Mutating a minibinder against a bacterial Stage 0 sporulation protein A homolog

Target sequence: MINVAFCDDDEYFLEKIKGESRMIFKKLRVSANIYTYTNGFQLIESFKNYDPYFEIIFLDINMPKLNGKETAERLRLLDKKFKLIFITAYEKEAINTFKYDVIAFLPKTSLDESLFETINLAITKLKEDNHNIHIFKVVGHNNNIITVKIPIDDIVYFESINRKVYLCTNRDTFELRGYQFSEVVDKYTQYGFADIHRSCIVNMKYIHSVSNFEVILDNGVSLPLSRRKRKQLLENFI

Starting binder: SNDAKLDAFERKLRALAREPDPDRKQAAAMELSQESRVLHAHLTAERGSPDFRRQQRRYDALAERLVAIRREMQ

Computed backbone of the complex, before any changes:
């Protein structure tokens, strides 16, 4: 089950694309919930609360007050995994959009010709991401040990606190059970994580900046950085 | 309870904001950052609770305040 958002100030267009997209997802045998928004503020507020999280977002560029590029910028501060498609009326709207990590452009003038291929591309990109899902044993309700599936790209860092190992995503912190921190370090350095401190390994894609004693993440969180590991981190940070 | 833990986190956050000594403030901020992650794990463990979304929103707001205080410390 995936959640898909369409954001466009044209309510007639939203109803059309919702109906056509529903048929395409059925044809592709993909279970999808489709949500519509008439402005970027509503979309951002819903996404900020993950109610729900959207795997795919179709976003009109030309909207009043908060345009699609401004909306995309704010959304990308919250999450880098969702697949973004811009809906365009004109070619020139596509200029300077690569910085938002857009996978496709959907022209309004050729919707019937392009929508299937665009949706199929988004699903293919999601499947490519989902083959890197890892399984963890974590502490749940009443200290029960439960199993969770977490995409590697959702993992921001691991931390050792008071001899317990924690896995941190943008939304959740899991106390892992049955893992030694050294084992986590050995495993995840091959997946683009940097060993930054005796008690911390971080996914390099979430690093915003590196100072003398800290790594600062995109969300503003500071993690400790040992002097010995700083030089190696800077060599890989580029 | 998780509400009590959130209350304690908020009290420590207010104390941190008022700490005038830069060295004590830095040490307290590091300690509070670790405590906040342990607290967050307690919330996540109770994801099925009817209180979870409210507690998560409160945690997010407090965590954002901690980030803001740390930015001011430079």
């Amino acid at each position: 089950m995936i959640n898909v958002a369409f954001c466009d100030d044209d309510e007639y267009f939203l109803e059309k694309i919702k109906g056509e997209s529903r048929m395409i997802f059925k044809k592709l045998r993909v279970s999808a919930n489709i949500y519509t928004y008439t402005n970027g503020f509503q979309l951002i507020e819903s996404f900020k609360n993950y109610d729900p999280y959207f795997e795919i977002i179709f976003l009109d560029i030309n909207m009043p007050k908060l345009n699609g590029k401004e909306t995309a910028e704010r959304l990308r501060l919250l999450d880098k995994k969702f697949k973004l498609i811009f809906i365009t009326a004109y070619e020139k709207e596509a200029i300077n959009t690569f910085k938002y990590d857009v996978i496709a452009f959907l022209p309004k003038t050729s919707l019937d010709e392009s929508l299937f291929e665009t949706i199929n591309l988004a699903i293919t990109k999601l499947k490519e991401d989902n083959h890197n899902i890892h399984i963890f044993k974590v502490v749940g309700h009443n200290n029960n040990i439960i199993t969770v599936k977490i995409p590697i790209d959702d993992i921001v860092y691991f931390e050792s606190i008071n001899r317990k190992v924690y896995l941190c995503t943008n939304r959740d912190t899991f106390e892992l059970r049955g893992y030694q921190f050294s084992e986590v370090v050995d495993k995840y350095t091959q997946y683009g994580f940097a060993d930054i401190h005796r008690s911390c390994i971080v996914n390099m894609k979430y690093i915003h900046s590196v100072s003398n004693f800290e790594v600062i993440l995109d969300n503003g969180v500071s993690l400790p950085l040992s002097r010995r590991k700083r030089k190696q981190l800077l060599e890989n940070f580029i | 309870s998780n509400d009590a833990k959130l209350d304690a986190f908020e009290r420590k956050l207010r104390a941190l904001a008022r700490e005038p000594d830069p060295d004590r403030k830095q040490a307290a901020a590091m300690e509070l950052s670790q405590e906040s992650r342990v607290l967050h794990a307690h919330l996540t463990a109770e994801r099925g609770s009817p209180d979870f979304r409210r507690q998560q929103r409160r945690y997010d707001a407090l965590a954002e305040r901690l980030v803001a205080i740390r930015r001011e410390m430079q």

All structures and binding effects here are computed, and would take experiments to confirm.

1. Introducing A41R/T44V/E46S into the binder sharply lowers its predicted affinity. In the starting design, helix 2 rests A41 against target Y166 and T173, while T44 hydrogen-bonds to the target's T173 backbone and E46 to its H141. Valine lacks threonine's hydroxyl and arginine needs far more room than alanine, but the variant has no reliable pose, and no single mutation can be blamed.

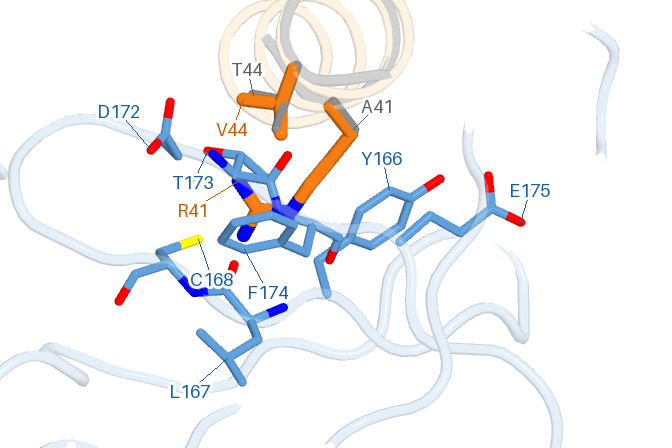
A41R and T44V overlaid on the earlier pose near target Y166 and T173, with old side chains gray, new ones orange and target residues blue. Each close-up shows one of several predicted models, with close polar atoms joined by dashes; the text follows the consensus of the predictions, so the two can differ.

2. Versus the incumbent, still the starting design, Q34Y/H40K/R53E is predicted to bind much worse. K40 still touches target T173 but loses histidine's hydrogen bonds to it and to the R171 backbone. Y34 only grazes target I161, and position 53 makes no lasting contact either way. The binder shifts, gaining hydrogen bonds to target S222 but loosening the packing of its own V38, A41 and T44.

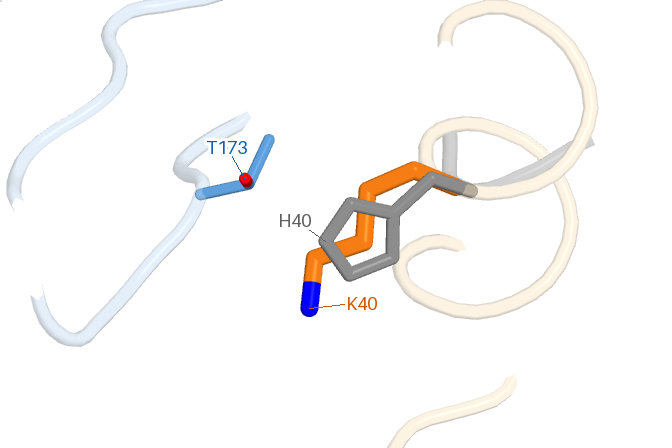
H40K beside target T173, with the old binder overlaid on the new pose.

3. A41R alone appears to impair predicted binding severely, leaving no dependable pose. Alanine's methyl sits against target Y166 and T173, where a long, charged side chain probably cannot fit. This mutation would be enough to explain trial 1.

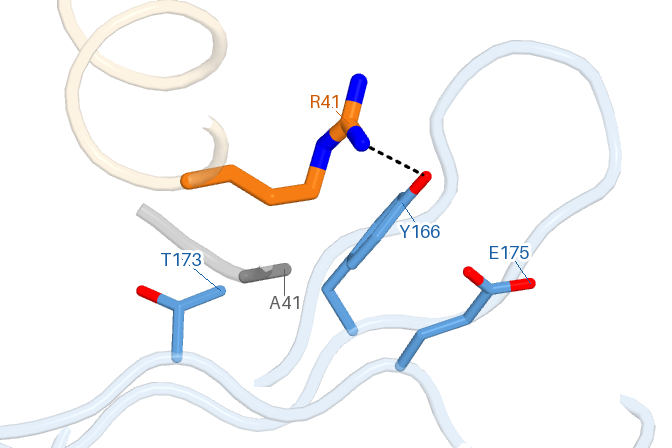
A41R with target Y166, T173 and E175.

4. Introducing R37V/A45L/Q74R raises predicted affinity. Position 37 trades its salt bridge with target E159 for packing on I161 and Y166, a hydrophobic patch that should suit valine. L45 keeps alanine's contacts with target G140 and H141, though binder E46 no longer packs against H141. The previously idle C-terminal residue, now R74, forms a salt bridge with target E214, lies against I216 and hydrogen-bonds to S222. The credit cannot be divided, and all three carry forward in the new incumbent.

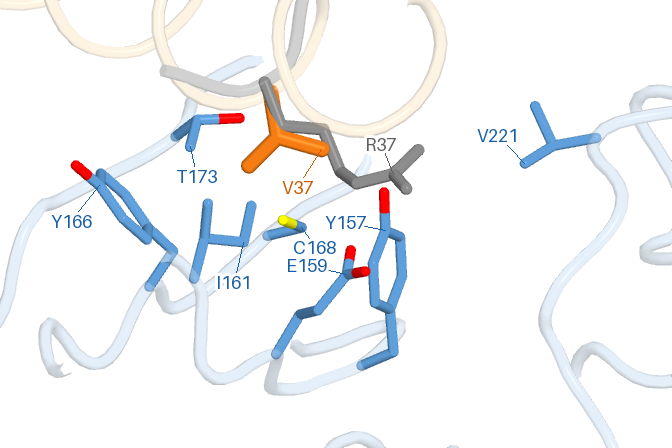
R37V among target Y157, E159, I161 and Y166.

5. Against that incumbent, L45R is predicted to bind better. Arginine gives up the backbone hydrogen bond to target H141, but packs along V139 and G140 and forms a salt bridge with E175. Its long stem probably stands in for leucine while the charged tip adds an interaction. R45 joins the incumbent.

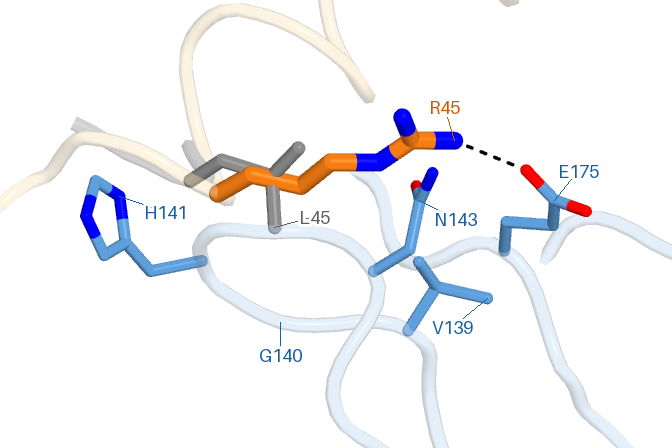
L45R with target V139, G140, H141 and E175.

6. R45S/E46A/R47G appears to weaken modelled binding greatly. S45 retains only target G140, A46 cannot make the side-chain hydrogen bond to H141, and G47 loses the salt bridge with D172. Farther off, binder R70 loses its salt bridge to target E214 and R74 its hydrogen bond to S222. Trimming the end of helix 2 and the following loop seems to unsettle distant contacts too.

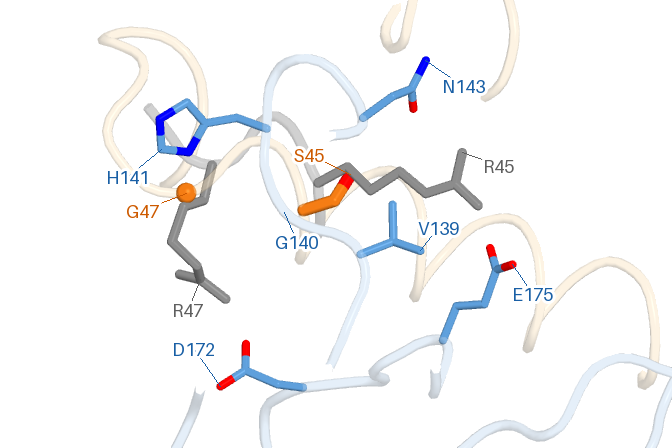
R45S and R47G near target G140, H141, D172 and E175.

7. Introducing E46N/Q56R/R74K lowers predicted affinity. N46 still hydrogen-bonds to target H141, and R56 gains hydrogen bonds to target Y50 and the R171 backbone, which Q56 hardly reached. K74, however, holds none of arginine's contacts with target E214, I216 and S222. Positive charge alone may not be enough there, although the change at 46 could also contribute.

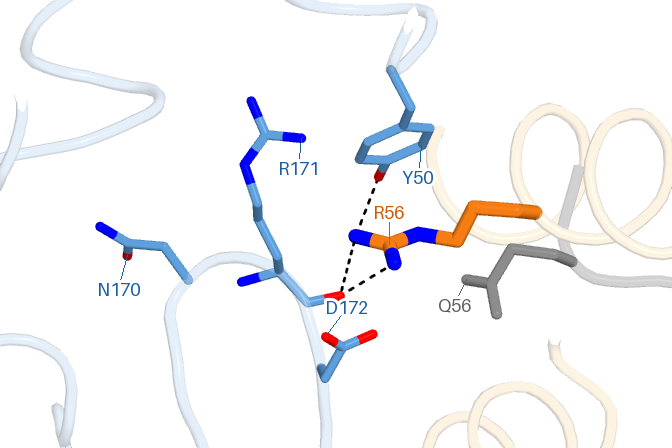
Q56R with target Y50 and R171.

8. Versus the incumbent, R45K/R47F/Q56M is expected to bind far worse, and no trustworthy pose emerges. R45 and R47 had formed salt bridges with target E175 and D172, while Q56 had little contact. Lysine keeps the charge with less reach and phenylalanine removes it, but their separate effects are unknown.

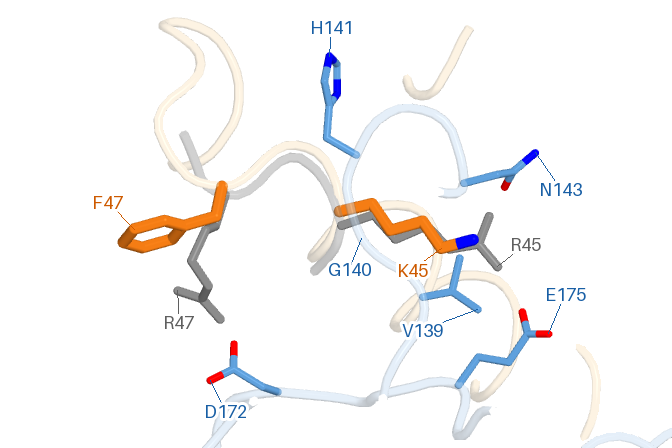
R45K and R47F overlaid on the earlier pose near target D172 and E175.

9. V37K/A41I/E46Q appears to do major harm to computed binding. It puts a charge where valine packed on target I161 and Y166, a branched side chain where alanine met Y166 and T173, and an amide in place of the acid bonded to H141. Crowding at 41 would fit trial 3, but without a credible pose that remains a guess.

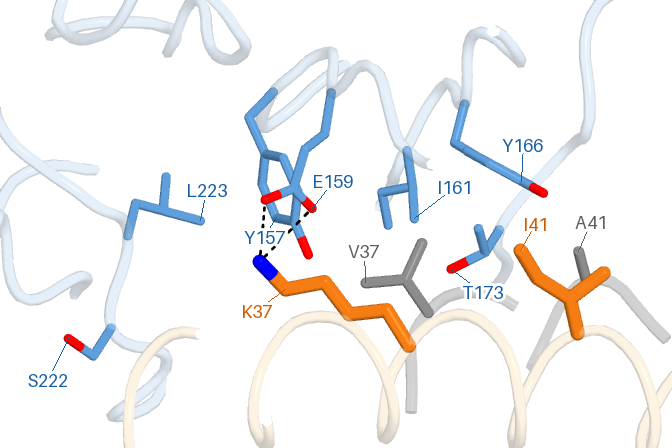
V37K and A41I near target I161, Y166 and T173.

10. Introducing Q34M/R47W/R74Q reduces predicted affinity. M34 packs on target I161 as glutamine did, while W47 loses the D172 salt bridge and finds no steady replacement. Q74 keeps just a hydrogen bond to target E214, without the charge pairing or the I216 and S222 contacts. As in trial 7, losing R74 is a plausible cause, though it is not isolated.

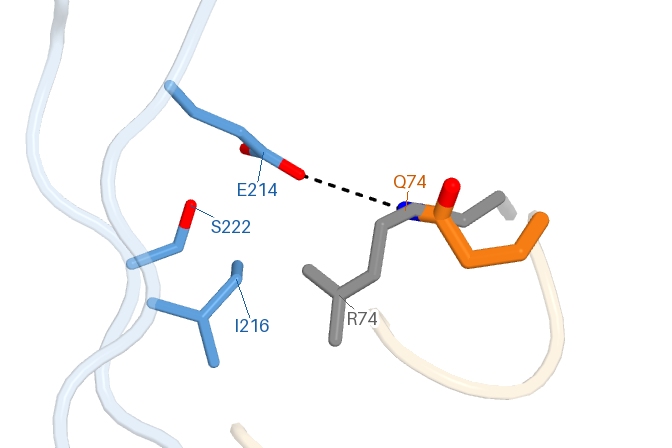
R74Q with target E214, I216 and S222.

11. Compared with the incumbent, R70T is predicted to bind much more weakly, with no reliable pose. R70, on helix 3, had formed a salt bridge with target E214. Threonine is short and neutral, so the result suggests that this pairing helps anchor the helix.

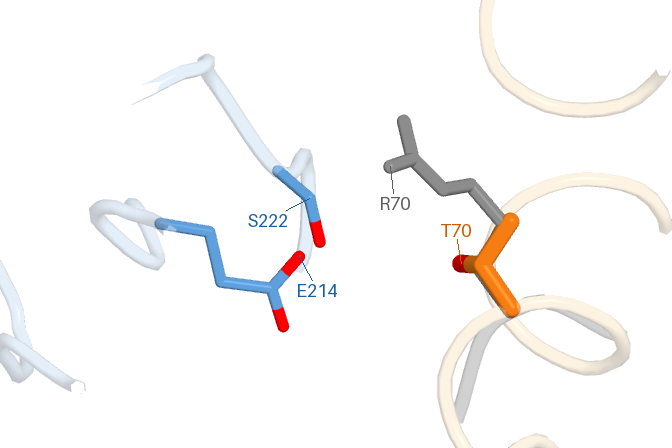
R70T overlaid on the earlier pose beside target E214 and S222.

12. E46D appears to impair predicted binding heavily. Aspartate keeps both the negative charge and the hydrogen bond to target H141, so the contacts do not explain the drop. Its shorter reach or lower helix propensity might matter.

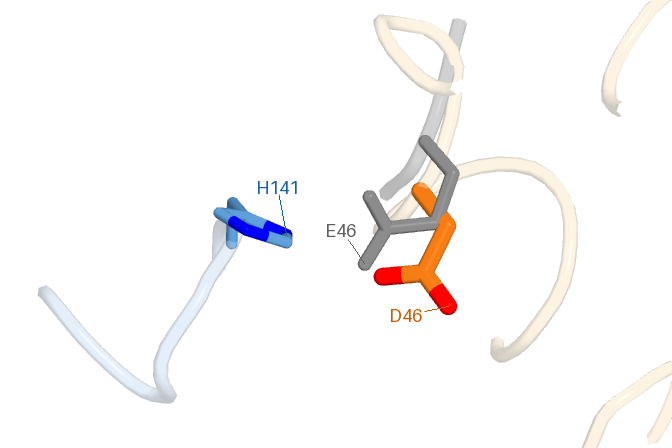
E46D beside target H141.

13. Introducing V38A/E46F/R74M greatly lowers predicted affinity, and the binder cannot be placed with confidence. Alanine offers less surface to target I161 and Y166, phenylalanine cannot replace the hydrogen bond to H141, and methionine has no charge for E214. Any of these could contribute.

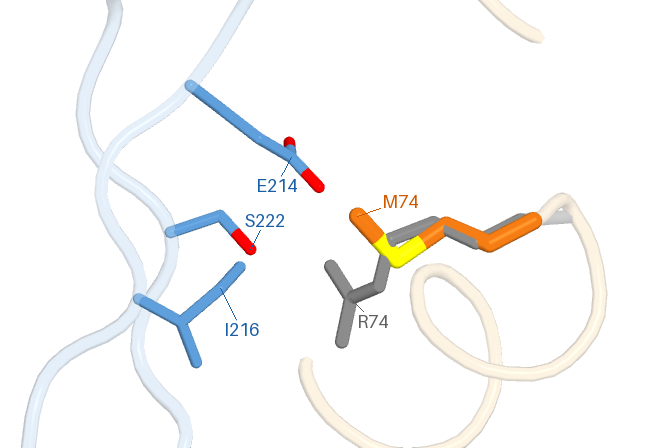
R74M overlaid on the earlier pose near target E214, I216 and S222.

14. Versus the incumbent, R47M is predicted to bind about equally well. The salt bridge to target D172 dwindles to a glancing contact, so this loop interaction seems dispensable. That points toward the other mutations in trials 6, 8 and 10, although glycine or an aromatic at 47 could carry its own cost. The incumbent keeps R47.

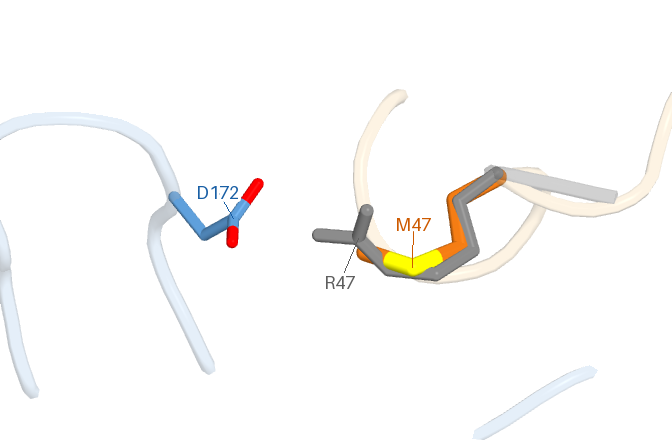
R47M beside target D172.

15. A41L/R70Q/R74A appears to damage modelled binding badly, giving no dependable pose. Leucine adds bulk where alanine met target Y166 and T173, and both arginines paired with target E214 are gone. Positions 41 and 70 have each been sensitive to a single substitution, so several causes are possible.

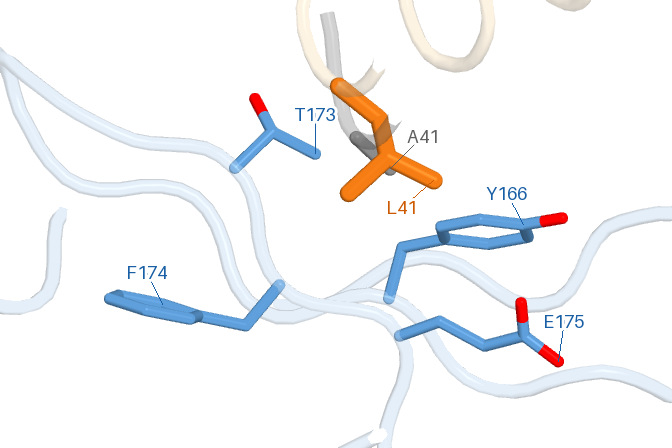
A41L with target Y166, T173, F174 and E175.

16. Introducing A41L/Q56D/R70I cuts predicted affinity steeply, again without a credible pose. Q56 only brushed target R171, so the likelier causes are leucine crowding target Y166 and T173, and isoleucine's inability to pair with E214. Retaining R74 is not enough to rescue this combination.

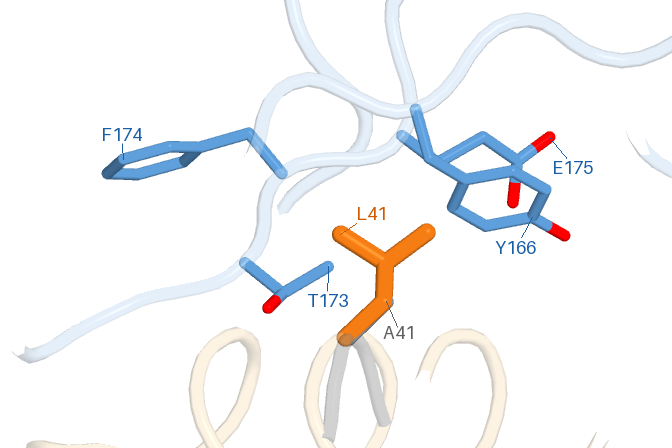
A41L overlaid on the earlier pose near target Y166 and T173.

17. Against the incumbent, A41S is expected to bind far worse, and its placement is uncertain. Serine is scarcely larger than alanine, so bulk cannot be the whole story at 41. The spot against target Y166 and T173 probably needs a side chain that is both small and nonpolar, and serine's weaker helix preference may add to the cost.

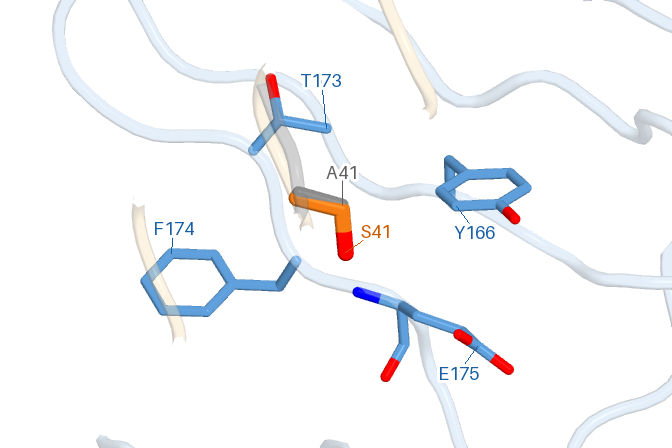
A41S overlaid on the earlier pose near target Y166 and T173.

The best design overall comes from trial 5 and differs from the start by R37V/A45R/Q74R. It is predicted to bind much better than the starting binder, with a confidently modelled interface.

Final binder: SNDAKLDAFERKLRALAREPDPDRKQAAAMELSQESVVLHAHLTRERGSPDFRRQQRRYDALAERLVAIRREMR

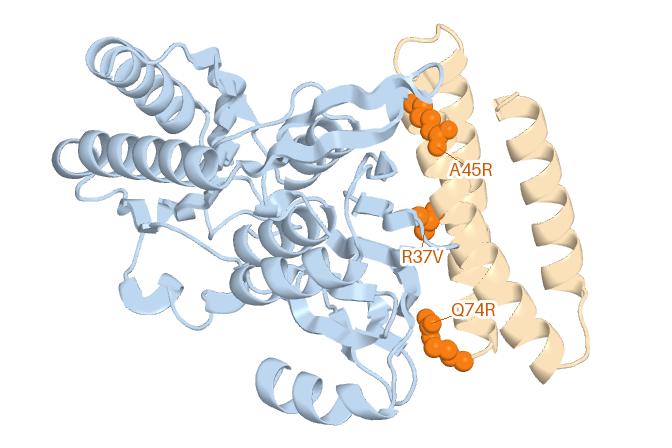
The final complex, with the target pale blue, the binder pale orange and the side chains that differ from the start as orange spheres.

The predictions favor a helix lying closely across the target's strands. Binder V37 and V38 supply compact hydrophobic packing on target I161 and Y166, with Q34 also touching I161. Alanine is favored at 41, since every larger or more polar replacement tried belongs to a much poorer variant. Binder H40 and T44 hydrogen-bond around target R171 to T173, though neither is tested alone.

Around that core, the predictions favor arginine at binder 45 for target E175, and at 70 and 74 for target E214, with the evidence for 74 coming only from combined mutations. Glutamate is preferred at 46, facing target H141, where even aspartate fares badly. Binder 47 is more forgiving and accepts methionine. The changes to avoid are bulk or polarity at 41, shortening E46, and replacing the arginines at 45, 70 and 74.